Side-chain replacements in a minibinder for a bacterial ArsR-type protein

The target is a bacterial HTH arsR-type domain-containing protein.

Target sequence: MNRDELLVKIFKALGHPIRFKIIKYLLDGPKCVCVLNQDIEFSQSNLSQHLRILKEAGIVESEKVGLNIHYRLADEQVKNLIHIVQNIIENKLKRYEEE

Starting binder sequence: DVVDRGVDLREMSRETRRLYLFFRREYRRALRRARRRGPARGRRVERAARRFMAIPEPDQTPEVKAFDMFILALLARLLAA

The predicted pose of the binder on its target:
């Protein structure tokens, strides 16, 4: 996979509010997909496809733990990335309001 | 244009439509800047936009489509620089 393909996948993965919420849930450690499915904010969404998008972008990883699947952030640098992206989003929205 | 595929502005609230059109304008500005730097830079931005839009997006609402355009505009600006 070339650099631009990975860049596109990372930007796409960060381009949905549900995927941001999933990442925030994973900030303090791995979560079973069963727990995520029970959360009311995710129960009305296509959670499996959101998780696939995050995984293909390298933002999260999955692991089988017994009969369940757990997801975690791929590495510690993802937290820094999320803070940077949040700042960029806030700055761009401020520009929209000023116009 | 590929970035407009599947978008129906009539399904958007007035506020969401304004946001969408604003970010689409930002995308188009970035693409024009890339083309002024050369044909290869323009093609790189267009290819990235096509790949971005080809990734299936679940749970789409008009608001998600506007946010998606915002993220695409950021990507295009990065690639145009």

Nothing here was measured: the structures and all effects on binding are computed predictions.

What happens when the starting binder, our first template, has alanine 48 changed to methionine? This second-helix alanine only grazes the target's Val8. Computed binding goes down. Methionine reaches target Asp4, Leu7 and Val8, but binder Arg51 loses its salt bridge to target Glu5, suggesting that the extra bulk displaces its neighbours.

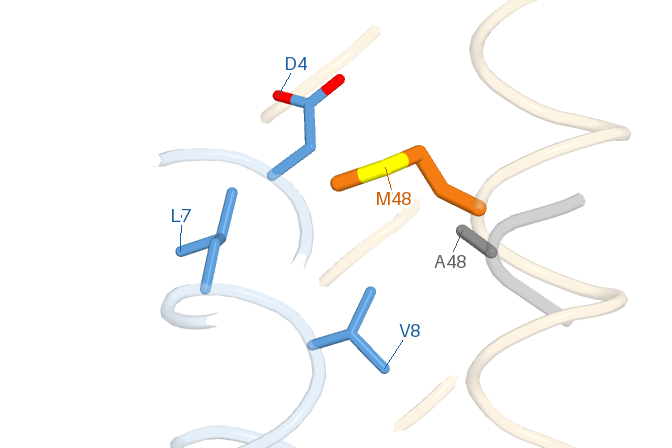
Alanine 48 to methionine, with the old side chain gray, the new one orange, and target Asp4, Leu7 and Val8 blue. Throughout, dashed lines are the polar contacts of just the one model drawn; only those that persist from model to model count as bonds in the text.

What about aspartate 59 to lysine with leucine 75 to isoleucine? The loop aspartate hydrogen-bonds to target His16, Asn46 and His50, while the third-helix leucine lies against target Leu7, Val8 and Phe11. Predicted binding falls sharply, and no reliable binding arrangement emerges. The reversed charge or isoleucine's branching near the backbone could be responsible.

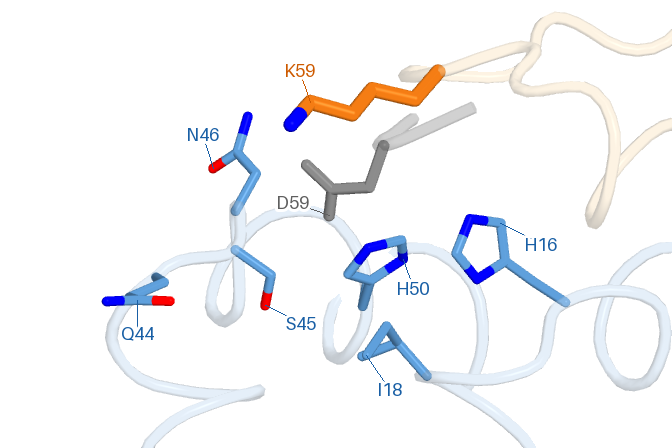
Aspartate 59 to lysine, near target His16, Ser45, Asn46 and His50.

How does the binder respond to arginine 18 to proline and arginine 51 to proline? Arg18, in its first helix, brushes target Tyr96; Arg51 meets target Val8 and pairs with Glu5. The variant is predicted to weaken binding. The prolines touch Tyr96 and Val8 respectively, but the salt bridge is gone, and proline, lacking a backbone hydrogen-bond donor, probably strains the helices.

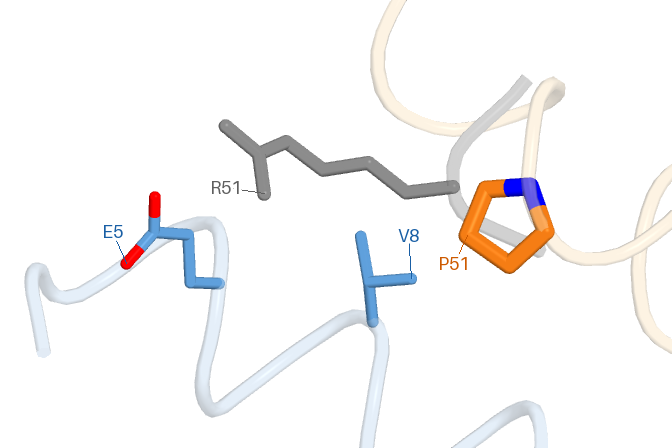
Arginine 51 to proline, beside target Glu5 and Val8.

In the binder's loop, what follows from isoleucine 55 to aspartate and proline 58 to threonine? Isoleucine rests against target Lys9 and Lys12, proline against target Asn46, Gln49, His50 and Ile53. The pair is predicted to be deleterious. Aspartate makes only a backbone hydrogen bond to Lys12 and threonine scarcely reaches Gln49, so lost packing is a likely cause.

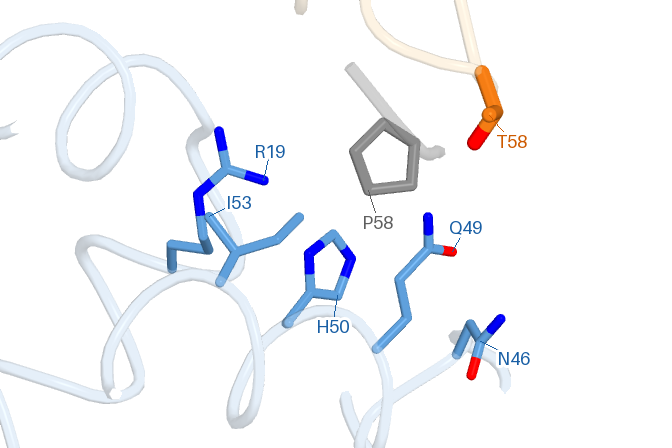
Proline 58 to threonine, with target Asn46, Gln49, His50 and Ile53.

Does glutamate 15 to aspartate matter, at a first-helix position that skims target Tyr96? It is predicted to be neutral and is not kept. The shorter side chain preserves both the charge and the faint contact, which probably explains the indifference.

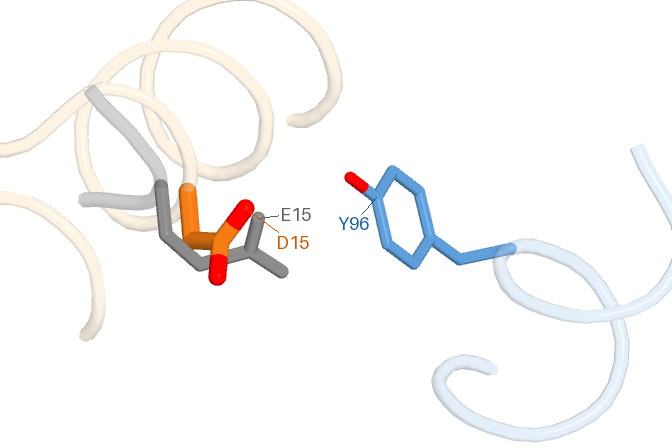
Glutamate 15 to aspartate, beside target Tyr96.

What would you expect from phenylalanine 52 to glutamine with phenylalanine 67 to leucine? The former ring, on the second helix, covers target Val8, Phe11 and Lys12; the latter, on the third, meets target Gly15, His16 and Ile89. The combination is predicted to be severely damaging. The binder cannot be placed with confidence, perhaps because too much nonpolar surface is removed, though neither replacement can be blamed alone.

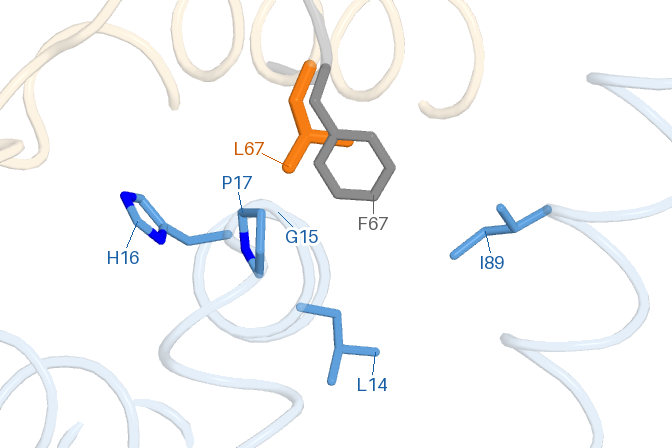
Phenylalanine 67 to leucine, overlaid on the template's pose near target Gly15, His16 and Ile89.

And aspartate 59 to alanine by itself, given the aspartate's hydrogen bonds to target His16, Asn46 and His50? Computed binding is about unchanged, and the template stays. Alanine makes no lasting contact, so those bonds appear dispensable. The earlier drop with lysine here therefore probably came from the lysine itself or from the accompanying isoleucine.

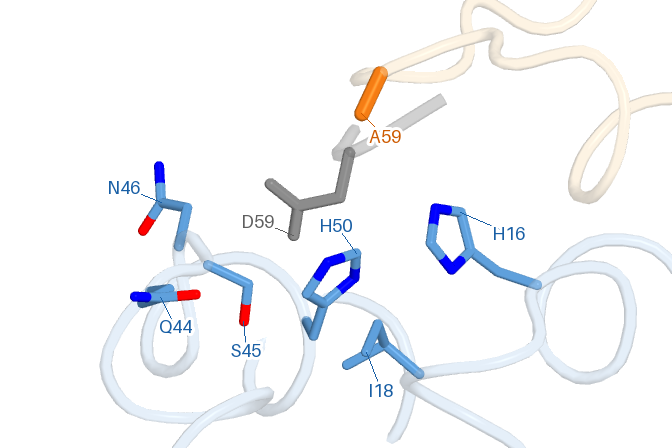
Aspartate 59 to alanine, near target His16, Ser45, Asn46 and His50.

How do phenylalanine 52 to valine and phenylalanine 67 to histidine fare? These are again the rings lying over target Phe11 and Gly15, respectively. Computed binding drops steeply, leaving the binder's placement uncertain. Valine is smaller and histidine more polar, so poorer nonpolar packing is plausible at either site.

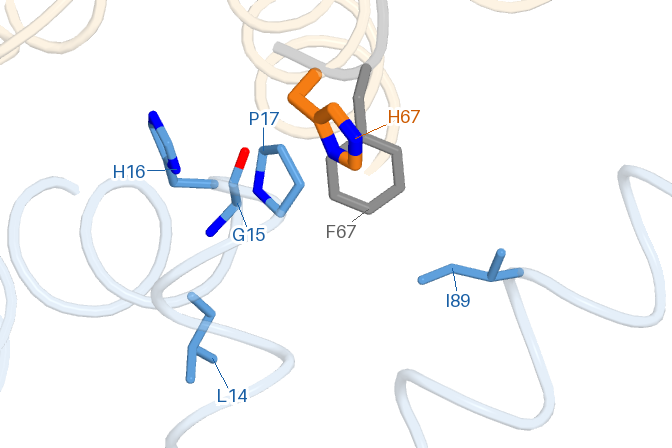
Phenylalanine 67 to histidine, with target Gly15, His16 and Ile89.

What of phenylalanine 67 to methionine with isoleucine 71 to phenylalanine? The isoleucine touches target Phe11 and Gly15, one helical turn from the ring that meets target Gly15, His16 and Ile89. Computed binding goes up, and this variant becomes the template. Met67 trades target Ile89 for Pro17, while Phe71 adds target Leu14 and Val85. The new ring may fill this hydrophobic patch better, although the gain belongs to the pair.

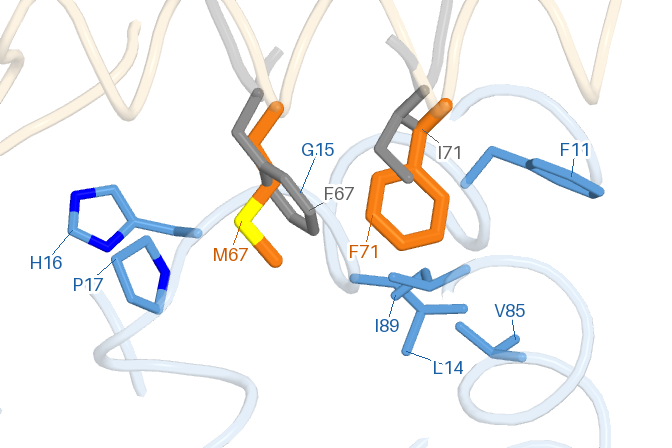
Phenylalanine 67 to methionine and isoleucine 71 to phenylalanine, with target Phe11, Leu14, Gly15, Pro17 and Val85.

Binder Asp68, on the third helix, forms a salt bridge with target Lys12. What does aspartate 68 to glutamine do? It is predicted to strengthen binding and joins the template. Glutamine only brushes target Lys12 and Gly15, but binder Met67 and Phe71 now reach target Phe20, and binder Ile55 gains a backbone hydrogen bond to Lys12. An uncharged residue may be easier to bury beside the hydrophobic patch.

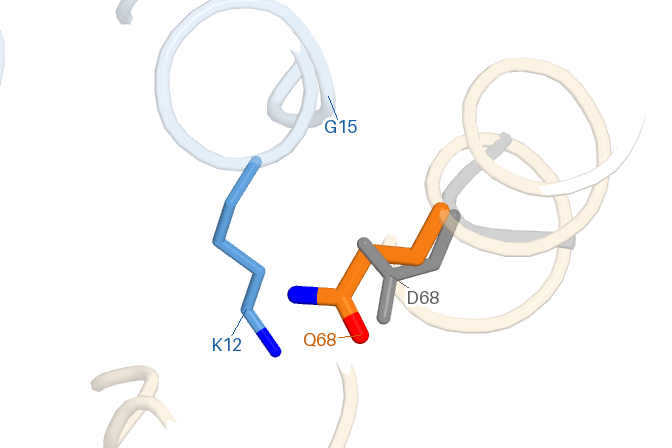
Aspartate 68 to glutamine, beside target Lys12 and Gly15.

Where do isoleucine 55 to leucine and methionine 67 to phenylalanine lead? The isoleucine contacts target Lys12, and the methionine spans target Gly15, His16, Pro17 and Phe20. The pair is predicted to be tolerated, with no clear gain, and is not adopted. Leucine adds target Lys9 and phenylalanine keeps methionine's partners, suggesting that either nonpolar residue serves at 67.

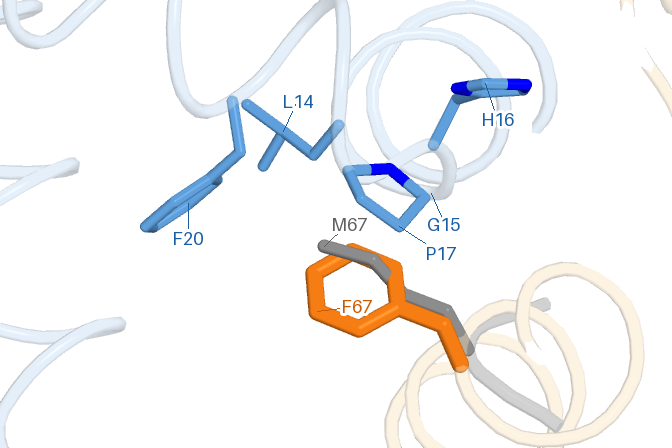
Methionine 67 to phenylalanine, with target Gly15, His16, Pro17 and Phe20.

What if alanine 48 to leucine accompanies phenylalanine 71 to tyrosine? The alanine hardly reaches target Val8; the ring sits among target Phe11, Leu14, Gly15, Phe20 and Val85. Predicted binding declines. Leucine meets target Asp4 and Val8 as binder Arg44 and Arg51 lose packing there, and tyrosine loses Phe20. Crowding at 48 or a hydroxyl in nonpolar surroundings could explain it.

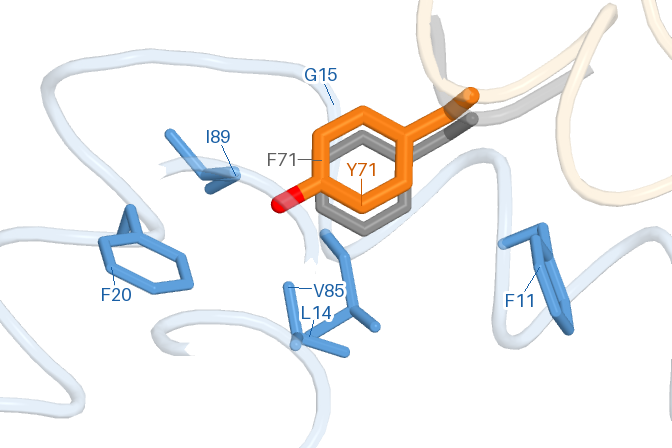
Phenylalanine 71 to tyrosine, among target Phe11, Leu14, Phe20 and Val85.

How about glutamate 26 to aspartate with valine 64 to serine? The first-helix glutamate pairs with target Lys92, and the third-helix valine leans on target His16. The variant is predicted to be beneficial and becomes the template. Aspartate keeps the salt bridge, serine touches target His16 and Pro17, and binder Phe23 gains contact with Lys92. Smaller side chains may allow a closer fit, but their contributions cannot be separated.

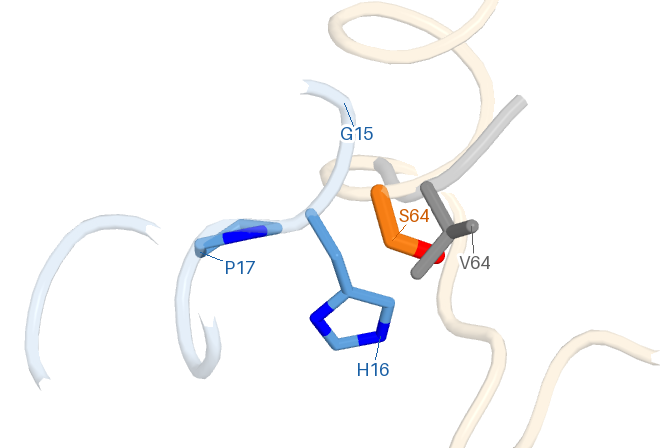
Valine 64 to serine, near target Gly15, His16 and Pro17.

Which way does binding move with methionine 67 to isoleucine and phenylalanine 71 to methionine? The old residues cover target Gly15, His16, Pro17 and Phe20, and target Phe11, Leu14, Gly15 and Val85, respectively. Computed binding goes down. Ile67 gives up His16 and Phe20, and Met71 gives up Val85, so the patch is probably less well filled.

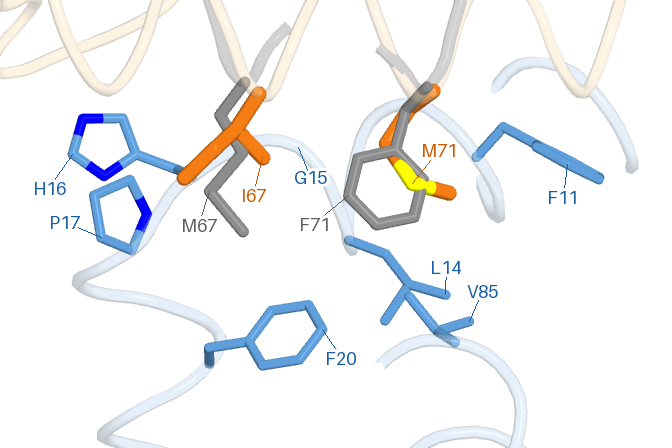
Methionine 67 to isoleucine and phenylalanine 71 to methionine, with target Phe11, His16, Phe20 and Val85.

What comes of arginine 25 to lysine with phenylalanine 71 to glutamine? The first-helix arginine pairs with target Glu99, while the ring occupies the patch between target Phe11 and Val85. Together they are predicted to be damaging. Lysine loses the salt bridge; glutamine hydrogen-bonds to the backbone of target Leu14 but leaves Val85. The new bond apparently cannot repay the losses.

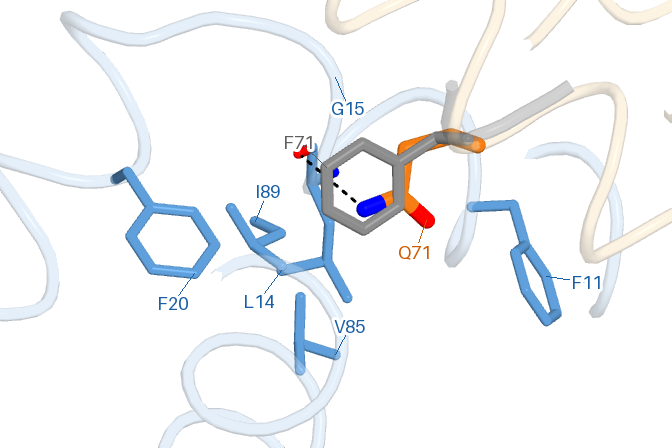
Phenylalanine 71 to glutamine, among target Phe11, Leu14, Gly15 and Val85.

And leucine 19 to methionine with phenylalanine 71 to tryptophan? The first-helix leucine rests on target Tyr96, and the ring on that same patch. This variant is predicted to weaken binding. Methionine only skims Tyr96, and binder Phe22 and Phe23 part from target Lys92. Tryptophan keeps the ring's partners and hydrogen-bonds to the backbone of target Leu14, but its bulk may shift the binder.

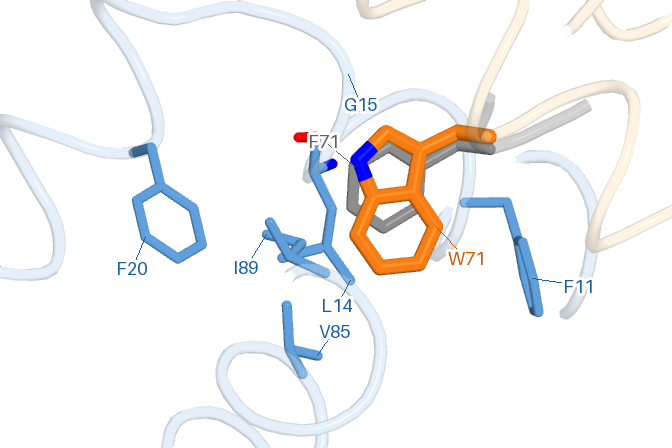
Phenylalanine 71 to tryptophan, among target Phe11, Leu14, Gly15 and Val85.

On the third helix, what do phenylalanine 70 to valine and leucine 74 to arginine bring? The ring contacts target Ile88, Ile89 and Lys92, the leucine target Phe11 and Ile88. The pair is predicted to be deleterious. Valine retains just a faint contact with Ile89, while arginine keeps leucine's partners but puts positive charge near Lys92. Lost packing and repulsion may both contribute.

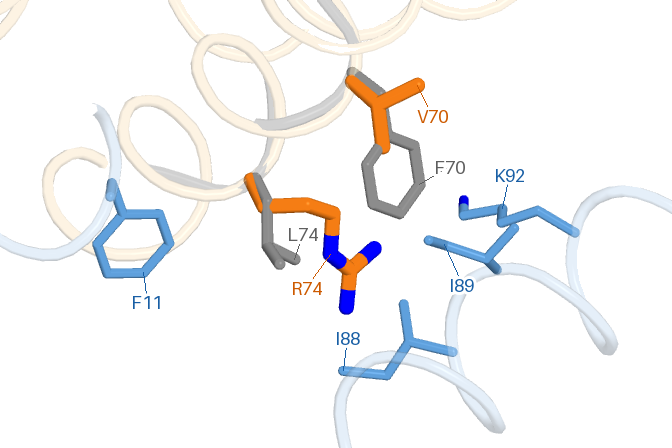
Phenylalanine 70 to valine and leucine 74 to arginine, with target Phe11, Ile88, Ile89 and Lys92.

What is the effect of glutamate 15 to lysine with leucine 74 to phenylalanine? The glutamate grazes target Tyr96, and the leucine lies against target Phe11 and Ile88. Computed binding falls. Lysine has no stable partner and phenylalanine touches the same residues as leucine, so the contacts offer no clear explanation.

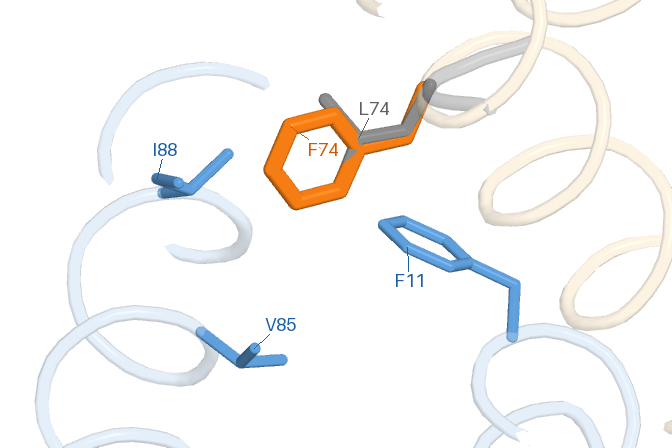
Leucine 74 to phenylalanine, near target Phe11, Val85 and Ile88.

The best design is thus the last template, carrying glutamate 26 to aspartate, valine 64 to serine, phenylalanine 67 to methionine, aspartate 68 to glutamine and isoleucine 71 to phenylalanine. Its predicted binding is far better than the starting binder's, and its interface is modelled with confidence.

Final binder sequence: DVVDRGVDLREMSRETRRLYLFFRRDYRRALRRARRRGPARGRRVERAARRFMAIPEPDQTPESKAMQMFFLALLARLLAA

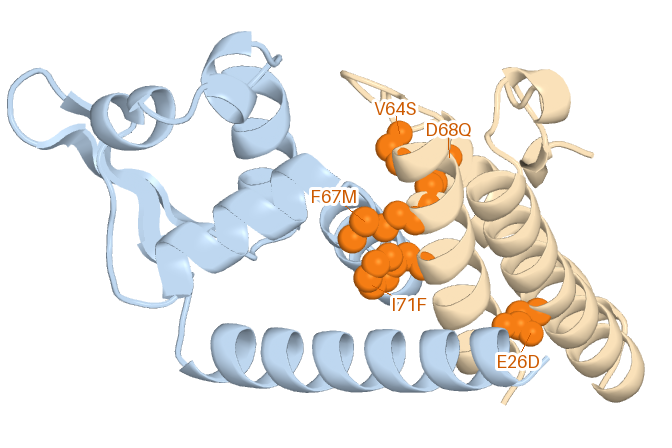
The final complex, with the target pale blue, the binder pale orange, and side chains that differ from the start as orange spheres.

So what does this target want? The predictions favor nonpolar cover for its surface around Phe11, Leu14, Gly15, Val85 and Ile88. On the binder, that means phenylalanine at 71, methionine or phenylalanine at 67, and keeping Phe52, Phe70, Leu74 and Leu75, although all this evidence comes from paired replacements. Glutamine is favored over aspartate at 68, the only gain traced to a single replacement, while Asp26 and Ser64 are favored together. At the edges, the best design keeps Arg51 against target Glu5, Arg25 against target Glu99, and the loop packing of Ile55 and Pro58.

The predictions disfavor variants with a bulky residue at binder position 48, prolines in the helices, smaller or more polar residues at both 52 and 67, or lysine at 59 combined with isoleucine at 75. They also go against the variants carrying arginine or phenylalanine at 74, or tyrosine, methionine, glutamine or tryptophan at 71, even where the new side chain adds a hydrogen bond.